# Mutating a minibinder against a Paenibacillus ArpU family regulator

The target is an ArpU family transcriptional regulator from Paenibacillus.

Target sequence: MNRMIVKSVTPQFDKNQLLNAMKSLFEQYDICKRTPGNPDRDEYASAVESAVERLSDKEKELITQRYMIDYYRKDYQVYSFILDPPISKETYMKIRHRAFSKLFIMLSEKGIVREGDV

Starting binder sequence: NKPIEEGMALDRDAIGLLNDLIAEHQRTLANAERDGLTPAEIARTESLVREHKAHAKELSEFLAELEAMAAALQ

A model of the two together, with the target as the first chain:
Amino acid sequence: MNRMIVKSVTPQFDKNQLLNAMKSLFEQYDICKRTPGNPDRDEYASAVESAVERLSDKEKELITQRYMIDYYRKDYQVYSFILDPPISKETYMKIRHRAFSKLFIMLSEKGIVREGDV
Amino acid sequence: NKPIEEGMALDRDAIGLLNDLIAEHQRTLANAERDGLTPAEIARTESLVREHKAHAKELSEFLAELEAMAAALQ
Repeated sequence: MNRMIVKSVTPQFDKNQLLNAMKSLFEQYDICKRTPGNPDRDEYASAVESAVERLSDKEKELITQRYMIDYYRKDYQVYSFILDPPISKETYMKIRHRAFSKLFIMLSEKGIVREGDV
Repeated sequence: NKPIEEGMALDRDAIGLLNDLIAEHQRTLANAERDGLTPAEIARTESLVREHKAHAKELSEFLAELEAMAAALQ
């Protein structure tokens, strides 16, 4: 493995910036789901849910279980005990990164996440 | 080789999504008169198509670089 192989794998997104932006997005989603009845917050939650529905089955299950049912779950709880079959940490992180990349594209259209946030 | 293959898979997946969004927006534009879209809605949809096409082009160029690297490592 060398510098040439790694240097521009995801030119659109820095992985850490994307992870942080999506964690913030799902923290806000959790607040919106816990405080229903406000039109703006309900619209936010609905937009997130619609984008998640466009993910593949594996991506959707991972995001739903880790970030949407109980935001405070830990990664290992999901990949070792909740997902069936369980998956490795490495596989979990790959699926999550793909899901987050897709969510960023879709939710940028809605103005919910901006390129500056990544 | 594994980071290159992971990058290729990610880029292909993102390009696929972008193409799907482009196709959806192009259908919206094709039906704009029938569905009564305002000039602002049309302009925004056109802007999204341009943005996604530019993004897909950038990813396709990077994917080609990754494919060349993978071929060289065979």

The structures and binding effects described here may be plausible, but all are computed rather than measured.

## E6I

What happens when Glu6, in the binder's first helix, becomes isoleucine?

Prediction: The mutation is predicted to be very damaging relative to the parent sequence, meaning the best design so far. Glu6 rests against target Lys94 and forms a salt bridge with it. Isoleucine has no charge to offer, which may explain why the mutant has no reliable modelled placement.

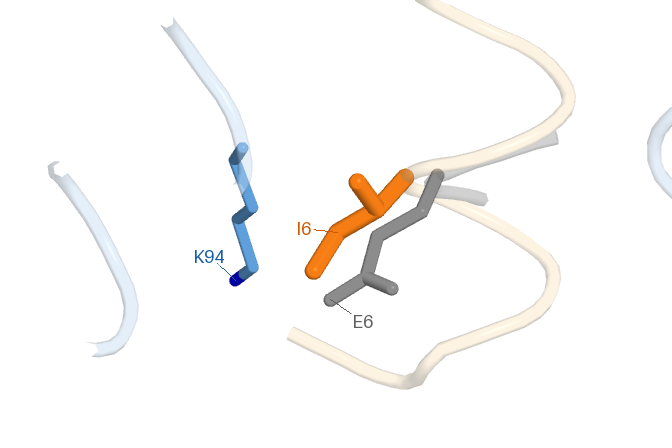
E6I overlaid on the parent's pose near target Lys94, with the old side chain gray, the new one orange and target residues blue. In every panel, a dashed line is a polar contact in that particular model; only those that persist from model to model count as bonds in the text.

## E24K/R44K

How does the binder fare with lysines replacing Glu24 in helix 1 and Arg44 in helix 2?

Prediction: This pair is expected to be severely damaging, leaving the binding mode uncertain. Lys24 puts a like charge where Glu24 pairs with target Arg54, and Lys44 may not reproduce the hydrogen bond from Arg44 to the backbone of target Glu109. Either could be responsible.

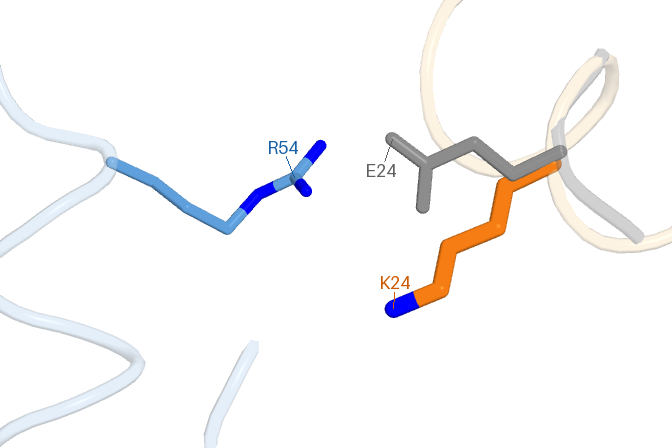
E24K overlaid on the parent's pose, with target Arg54.

## E6D/H55L

What if Glu6 shortens to aspartate while His55, in helix 2, becomes leucine?

Prediction: A strongly damaging effect is predicted, and no convincing complex emerges. Aspartate keeps the charge but may fall short of target Lys94. Leucine could in principle suit target Ile105, which His55 lies against, so that contact offers no clear explanation.

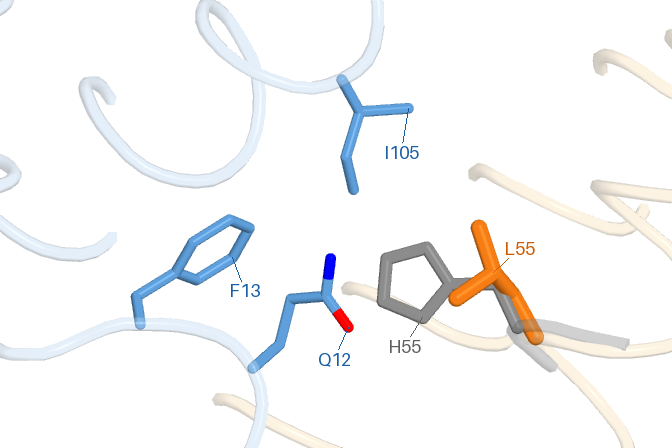
H55L on the parent's pose, with target Gln12, Phe13 and Ile105.

## L10Y/H52F

Do tyrosine at binder position 10 in helix 1 and phenylalanine at 52 in helix 2 suit this target?

Prediction: Together they are predicted to be highly damaging, with no dependable pose. In the parent sequence, Leu10 leans on target Arg98, and His52 touches and hydrogen-bonds to target Glu109. Phenylalanine cannot make that bond, and tyrosine may crowd the leucine's site.

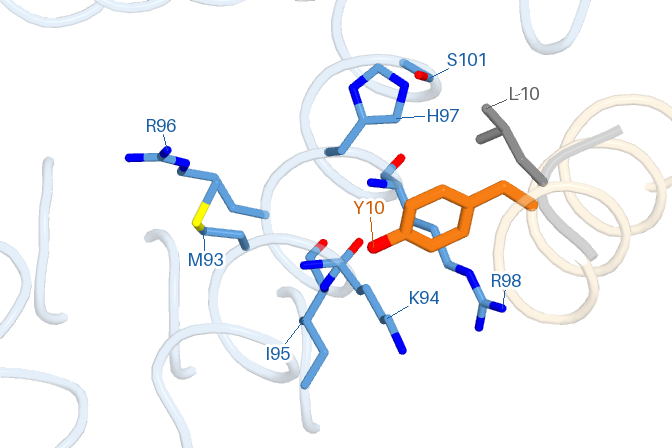
L10Y on the parent's pose, with target residues including Lys94, His97, Arg98 and Ser101.

## E6D/E24M

What comes of pairing aspartate at position 6 with methionine at 24, both in the binder's first helix?

Prediction: The combination is predicted to be very damaging, and the binder cannot be placed reliably. Neutral methionine gives up the salt bridge to target Arg54, while the shorter acid may loosen the one to target Lys94. Their separate costs are unknown.

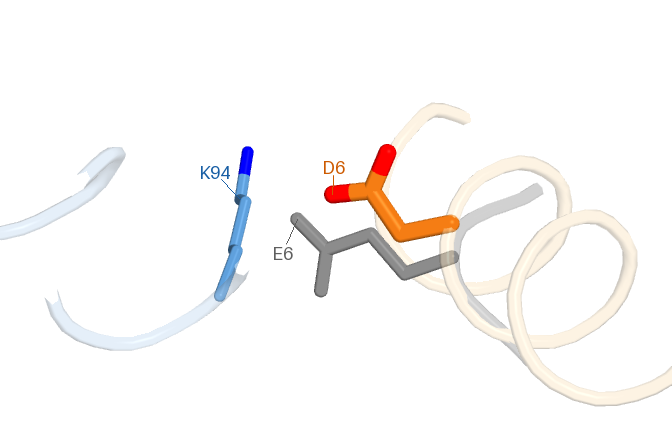
E6D overlaid on the parent's pose, with target Lys94.

## H25R/H55L

Can the binder exchange His25 in helix 1 for arginine and His55 in helix 2 for leucine?

Prediction: The exchange is expected to be severely damaging, leaving no well-defined complex. His25 hydrogen-bonds to target Glu109, and arginine, despite its complementary charge, may be too long to take over. Altered packing against target Ile105 at binder position 55 could also contribute.

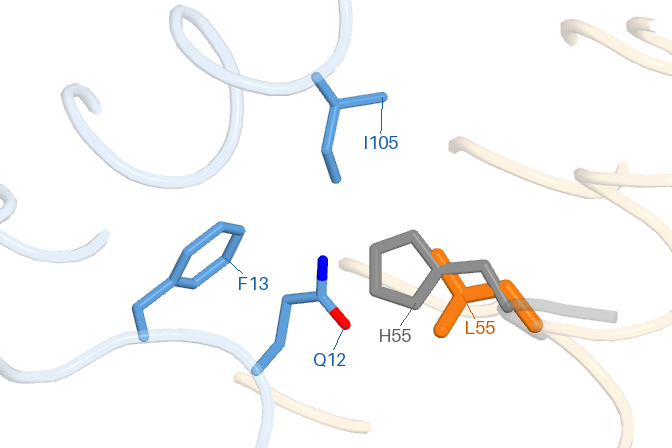
H55L superimposed on the parent's pose beside target Gln12, Phe13 and Ile105.

## A9Q/E24K

What follows when helix 1 takes glutamine in place of Ala9 and lysine in place of Glu24?

Prediction: These mutations are predicted to be strongly damaging, with the pose unresolved. Ala9 only grazes target Arg98, whereas Glu24 has a salt bridge to lose. Reversing the charge beside target Arg54 is a plausible cause, though glutamine may share the blame.

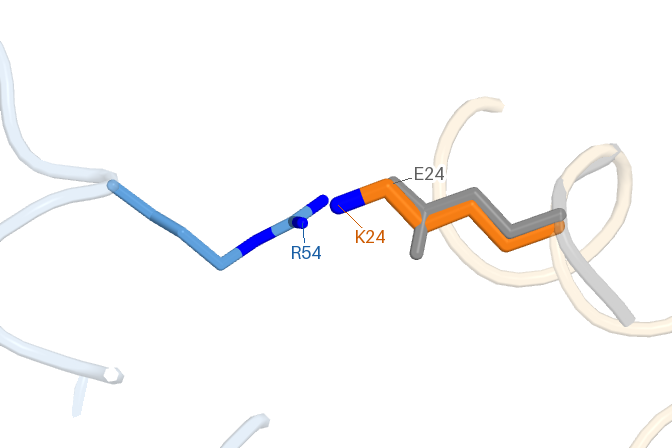
E24K superimposed on the parent's pose beside target Arg54.

## A9E

How does the binder respond if Ala9 alone becomes glutamate?

Prediction: This mutation is predicted to be advantageous. Where alanine scarcely reaches target Arg98, the longer, negative side chain forms a salt bridge. The bridge between binder Glu6 and target Lys94 disappears, so the new pairing apparently outweighs that loss. A9E is carried forward in the parent sequence.

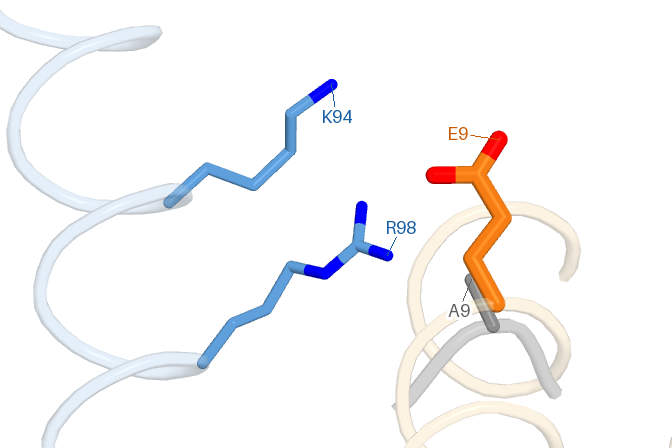
A9E with target Lys94 and Arg98.

## E24W/L59V

What is the effect of tryptophan at position 24 in helix 1 with valine at 59 in helix 2?

Prediction: The computed effect is very damaging, and no trustworthy pose results. Tryptophan removes the acid facing target Arg54, while valine shortens a side chain that rests on target Val9. Every mutant lacking Glu24 so far fares badly, although each carries a second mutation.

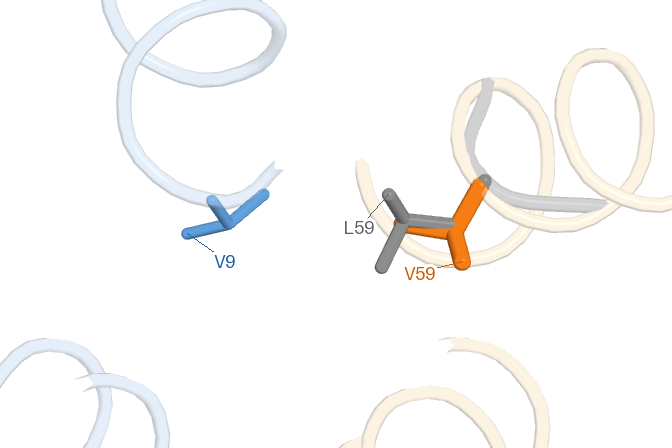
L59V overlaid on the parent's pose, with target Val9.

## L48F

What changes when Leu48, in the binder's second helix, grows into phenylalanine?

Prediction: The mutation is predicted to be tolerated, with essentially no net change. Both side chains lie against target Glu109, suggesting room for either shape. Binder Glu6 regains its bridge to target Lys94 and binder Phe62 meets target Lys7, but binder Leu21 loses contact with target Glu109. The parent sequence keeps Leu48.

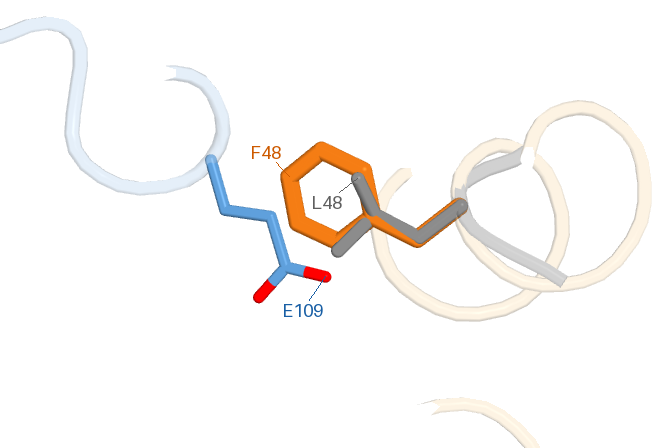
L48F with target Glu109.

## H55F/E58R

How does helix 2 handle phenylalanine for His55 and arginine for Glu58?

Prediction: This mutant's changes are expected to be damaging. Phe55 preserves the contact with target Ile105, and Arg58 merely brushes target Gln12, where Glu58 has no consistent partner. The binder shifts, but these contacts do not clearly explain the decline.

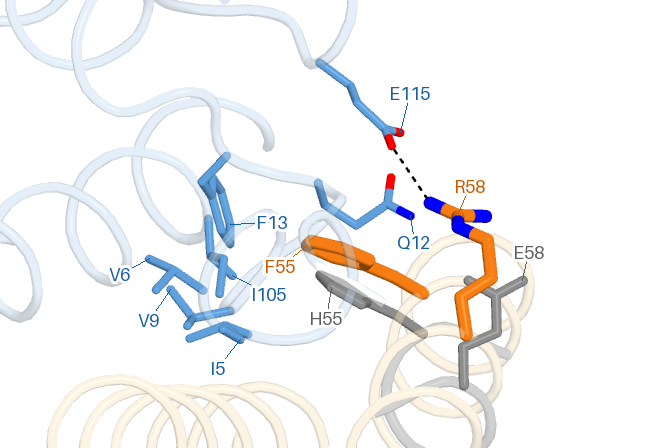
H55F/E58R with target residues including Val9, Gln12, Phe13 and Ile105.

## A14L/H52W

What if Ala14 in helix 1 becomes leucine and His52 in helix 2 becomes tryptophan?

Prediction: Enlarging both is predicted to be highly damaging. Leu14 reaches target Ser101, Lys102 and Ile105, whereas alanine only skims the last. Trp52 still touches target Glu109 but lacks the histidine's hydrogen bond.

As the pose shifts, binder Glu9 loses its bridge to target Arg98, binder Asp13 and Leu17 lose some packing, and binder Glu51 approaches the like-charged target Glu109. These costs seem to exceed the gains, which include a restored bridge from binder Glu6 to target Lys94.

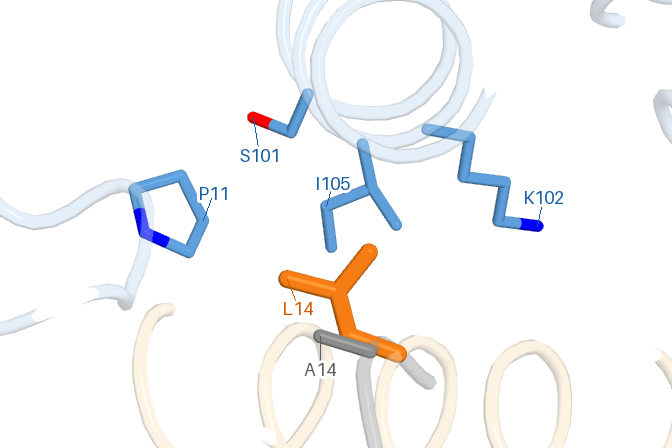
A14L with target Pro11, Ser101, Lys102 and Ile105.

## D20S/L66Q

What do serine for Asp20 in helix 1 and glutamine for Leu66 in helix 2 bring?

Prediction: A damaging outcome is predicted. Ser20 hydrogen-bonds to target Arg54, which Asp20 hardly contacts, but binder Asp13 stops packing against target Lys102. Neither residue at position 66 steadily engages the target. Losing a negative charge near the arginine may matter, as might an effect of Gln66 on the binder's fold.

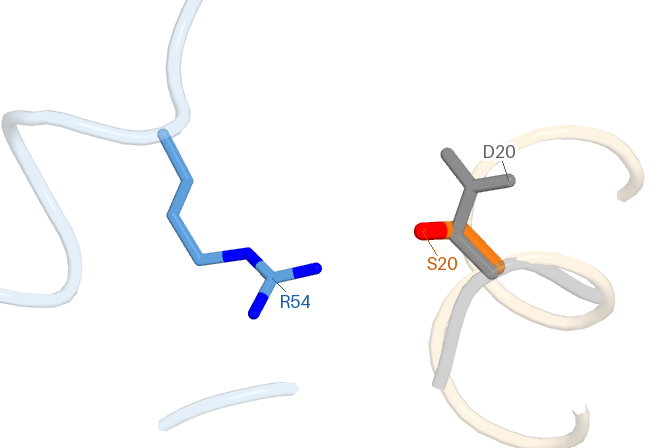
D20S with target Arg54.

## H25D/R44F

Can aspartate stand in for His25 in helix 1, and phenylalanine for Arg44 in helix 2?

Prediction: The pair is predicted to be severely damaging, and the binder's placement becomes uncertain. Both original residues hydrogen-bond to target Glu109, the arginine to its backbone. Aspartate would probably repel that glutamate, and the phenylalanine side chain has no donor to offer.

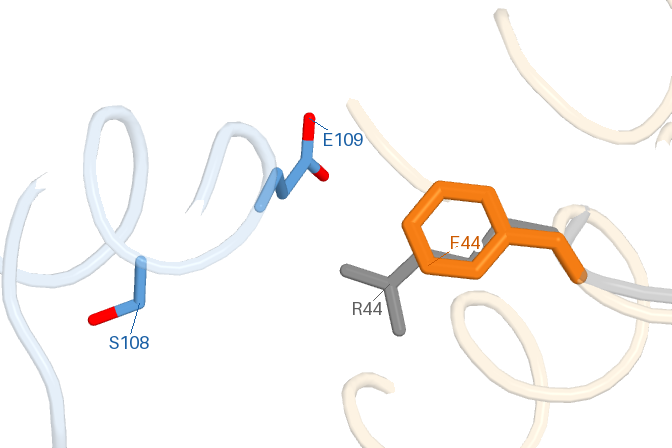
R44F overlaid on the parent's pose, with target Ser108 and Glu109.

## G7S/D11L

What results from turning Gly7 into serine and Asp11 into leucine, one turn apart on helix 1?

Prediction: The mutations are expected to be very damaging, with no reliable binding mode. Gly7 has no lasting target contact and Asp11 only grazes target Val9, so the contacts do not explain so large an effect.

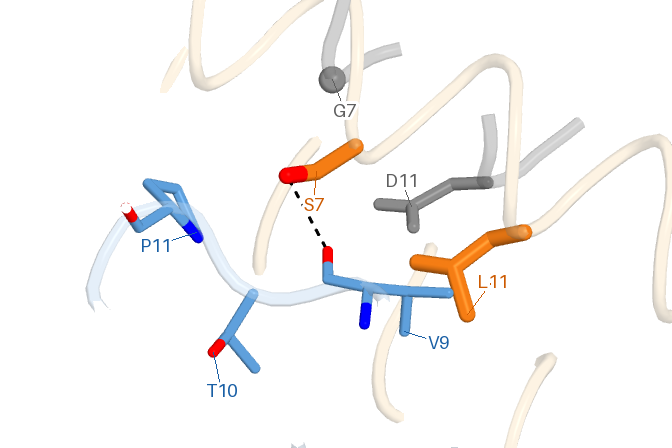
G7S/D11L with target Val9, Thr10 and Pro11.

## L10Q/L17Y

How does helix 1 fare with glutamine replacing Leu10 and tyrosine replacing Leu17?

Prediction: The predicted effect is strongly damaging, and no clear pose emerges. Leu10 lies along target Arg98, while Leu17 nestles among target Lys102, Ile105 and Met106. Leucine suits such hydrocarbon surfaces, including the stems of charged side chains, and added polarity or bulk could spoil either fit.

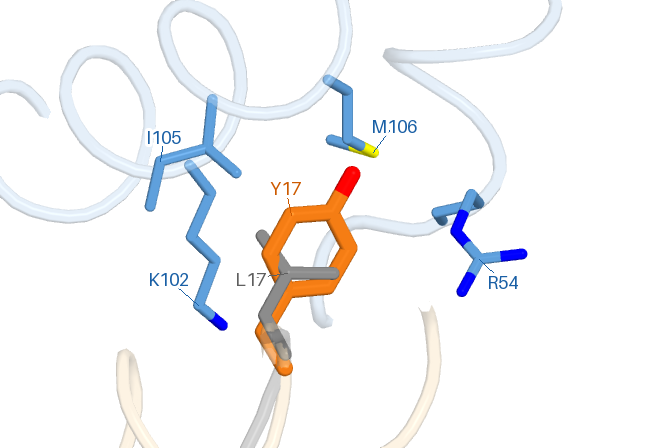
L17Y on the parent's pose, with target Arg54, Lys102, Ile105 and Met106.

## A14I/F62H

What if Ala14 in helix 1 becomes isoleucine and Phe62 in helix 2 becomes histidine?

Prediction: Together these are predicted to be highly advantageous. Ile14 settles against target Ser101, replacing alanine's faint touch on target Ile105. His62 rests on target Pro11, whereas Phe62 has no steady partner in the parent sequence. The pose shifts, and binder Asp13 gains packing against target Arg98.

A closer fit along both helices is a reasonable explanation, but neither mutation can be credited alone. Both join A9E in the parent sequence.

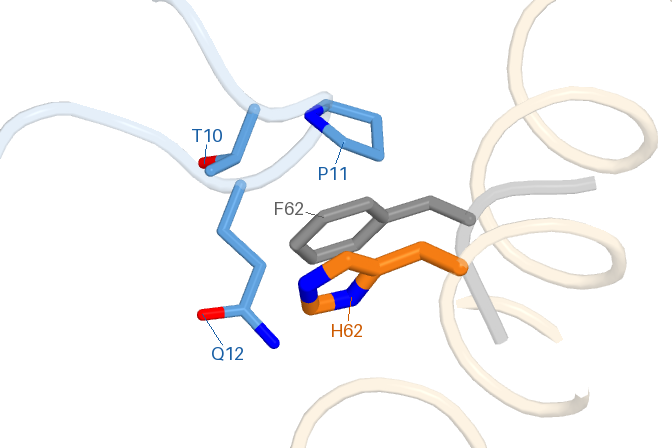
F62H with target Thr10, Pro11 and Gln12.

## L17Y

What does replacing Leu17 with tyrosine do on its own in this parent sequence?

Prediction: It is predicted to be very damaging. Tyrosine still contacts target Lys102, Ile105 and Met106, and binder Leu10 picks up target His97. However, binder Asp13 loses its packing and salt bridge with target Arg98, and binder Glu6 parts from target Lys94. The larger ring seems to disturb how the helix sits, and Leu17 stays.

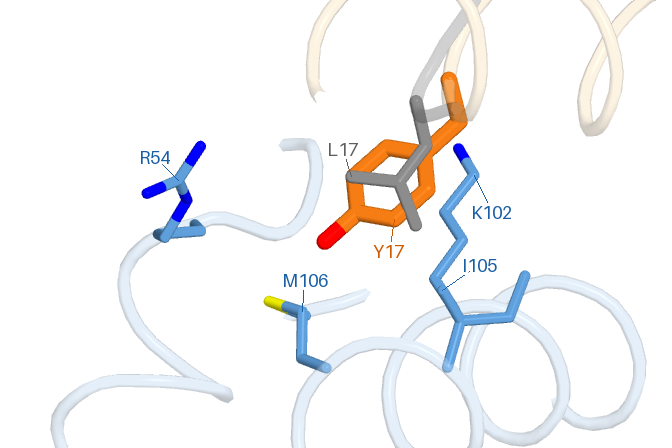
L17Y with target Arg54, Lys102, Ile105 and Met106.

## What this target wants from a binder

The best design overall is A9E/A14I/F62H, predicted to be far better than the start.

Final binder sequence: NKPIEEGMELDRDIIGLLNDLIAEHQRTLANAERDGLTPAEIARTESLVREHKAHAKELSEHLAELEAMAAALQ

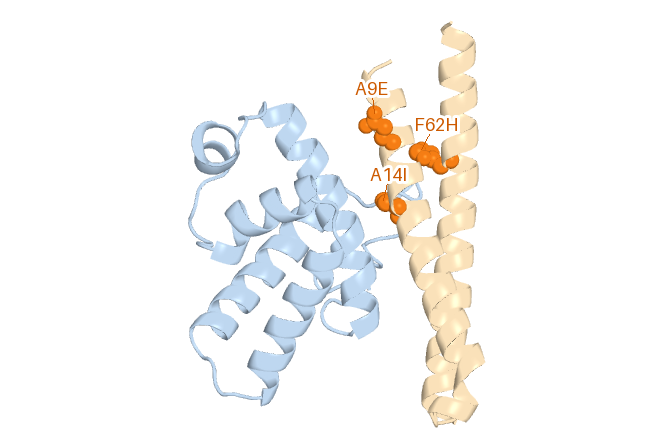
The whole final complex, with the target pale blue, the binder pale orange and the side chains of A9E/A14I/F62H as orange spheres.

The predictions favor acids along helix 1 facing the target's basic residues: Glu9 pairs with target Arg98, Asp13 with target Arg98 and Lys102, and Glu24 with target Arg54. Glutamate is also preferred at position 6, beside target Lys94, even though its salt bridge does not persist.

Between these charges, the predictions favor aliphatic side chains. Binder Leu10 meets target Gln12 and Arg98, Ile14 meets target Ser101, and Leu17 and Leu18 cover target Ile105.

Around target Glu109, the preferred arrangement is hydrogen bonding from binder His25, His52 and Arg44, with packing from Leu21 and Leu48; position 48 also accepts phenylalanine. In the final model, binder His55, Glu58, Leu59 and His62 gather around Pro11 in a target loop, while binder Asp11 and the Gly7 backbone hydrogen-bond to target Gln12.

The predictions most directly disfavor isoleucine at position 6 and tyrosine at 17. The double mutants further suggest avoiding the loss of acids near target Arg54, the removal of hydrogen bonds to target Glu109, and the G7S/D11L combination.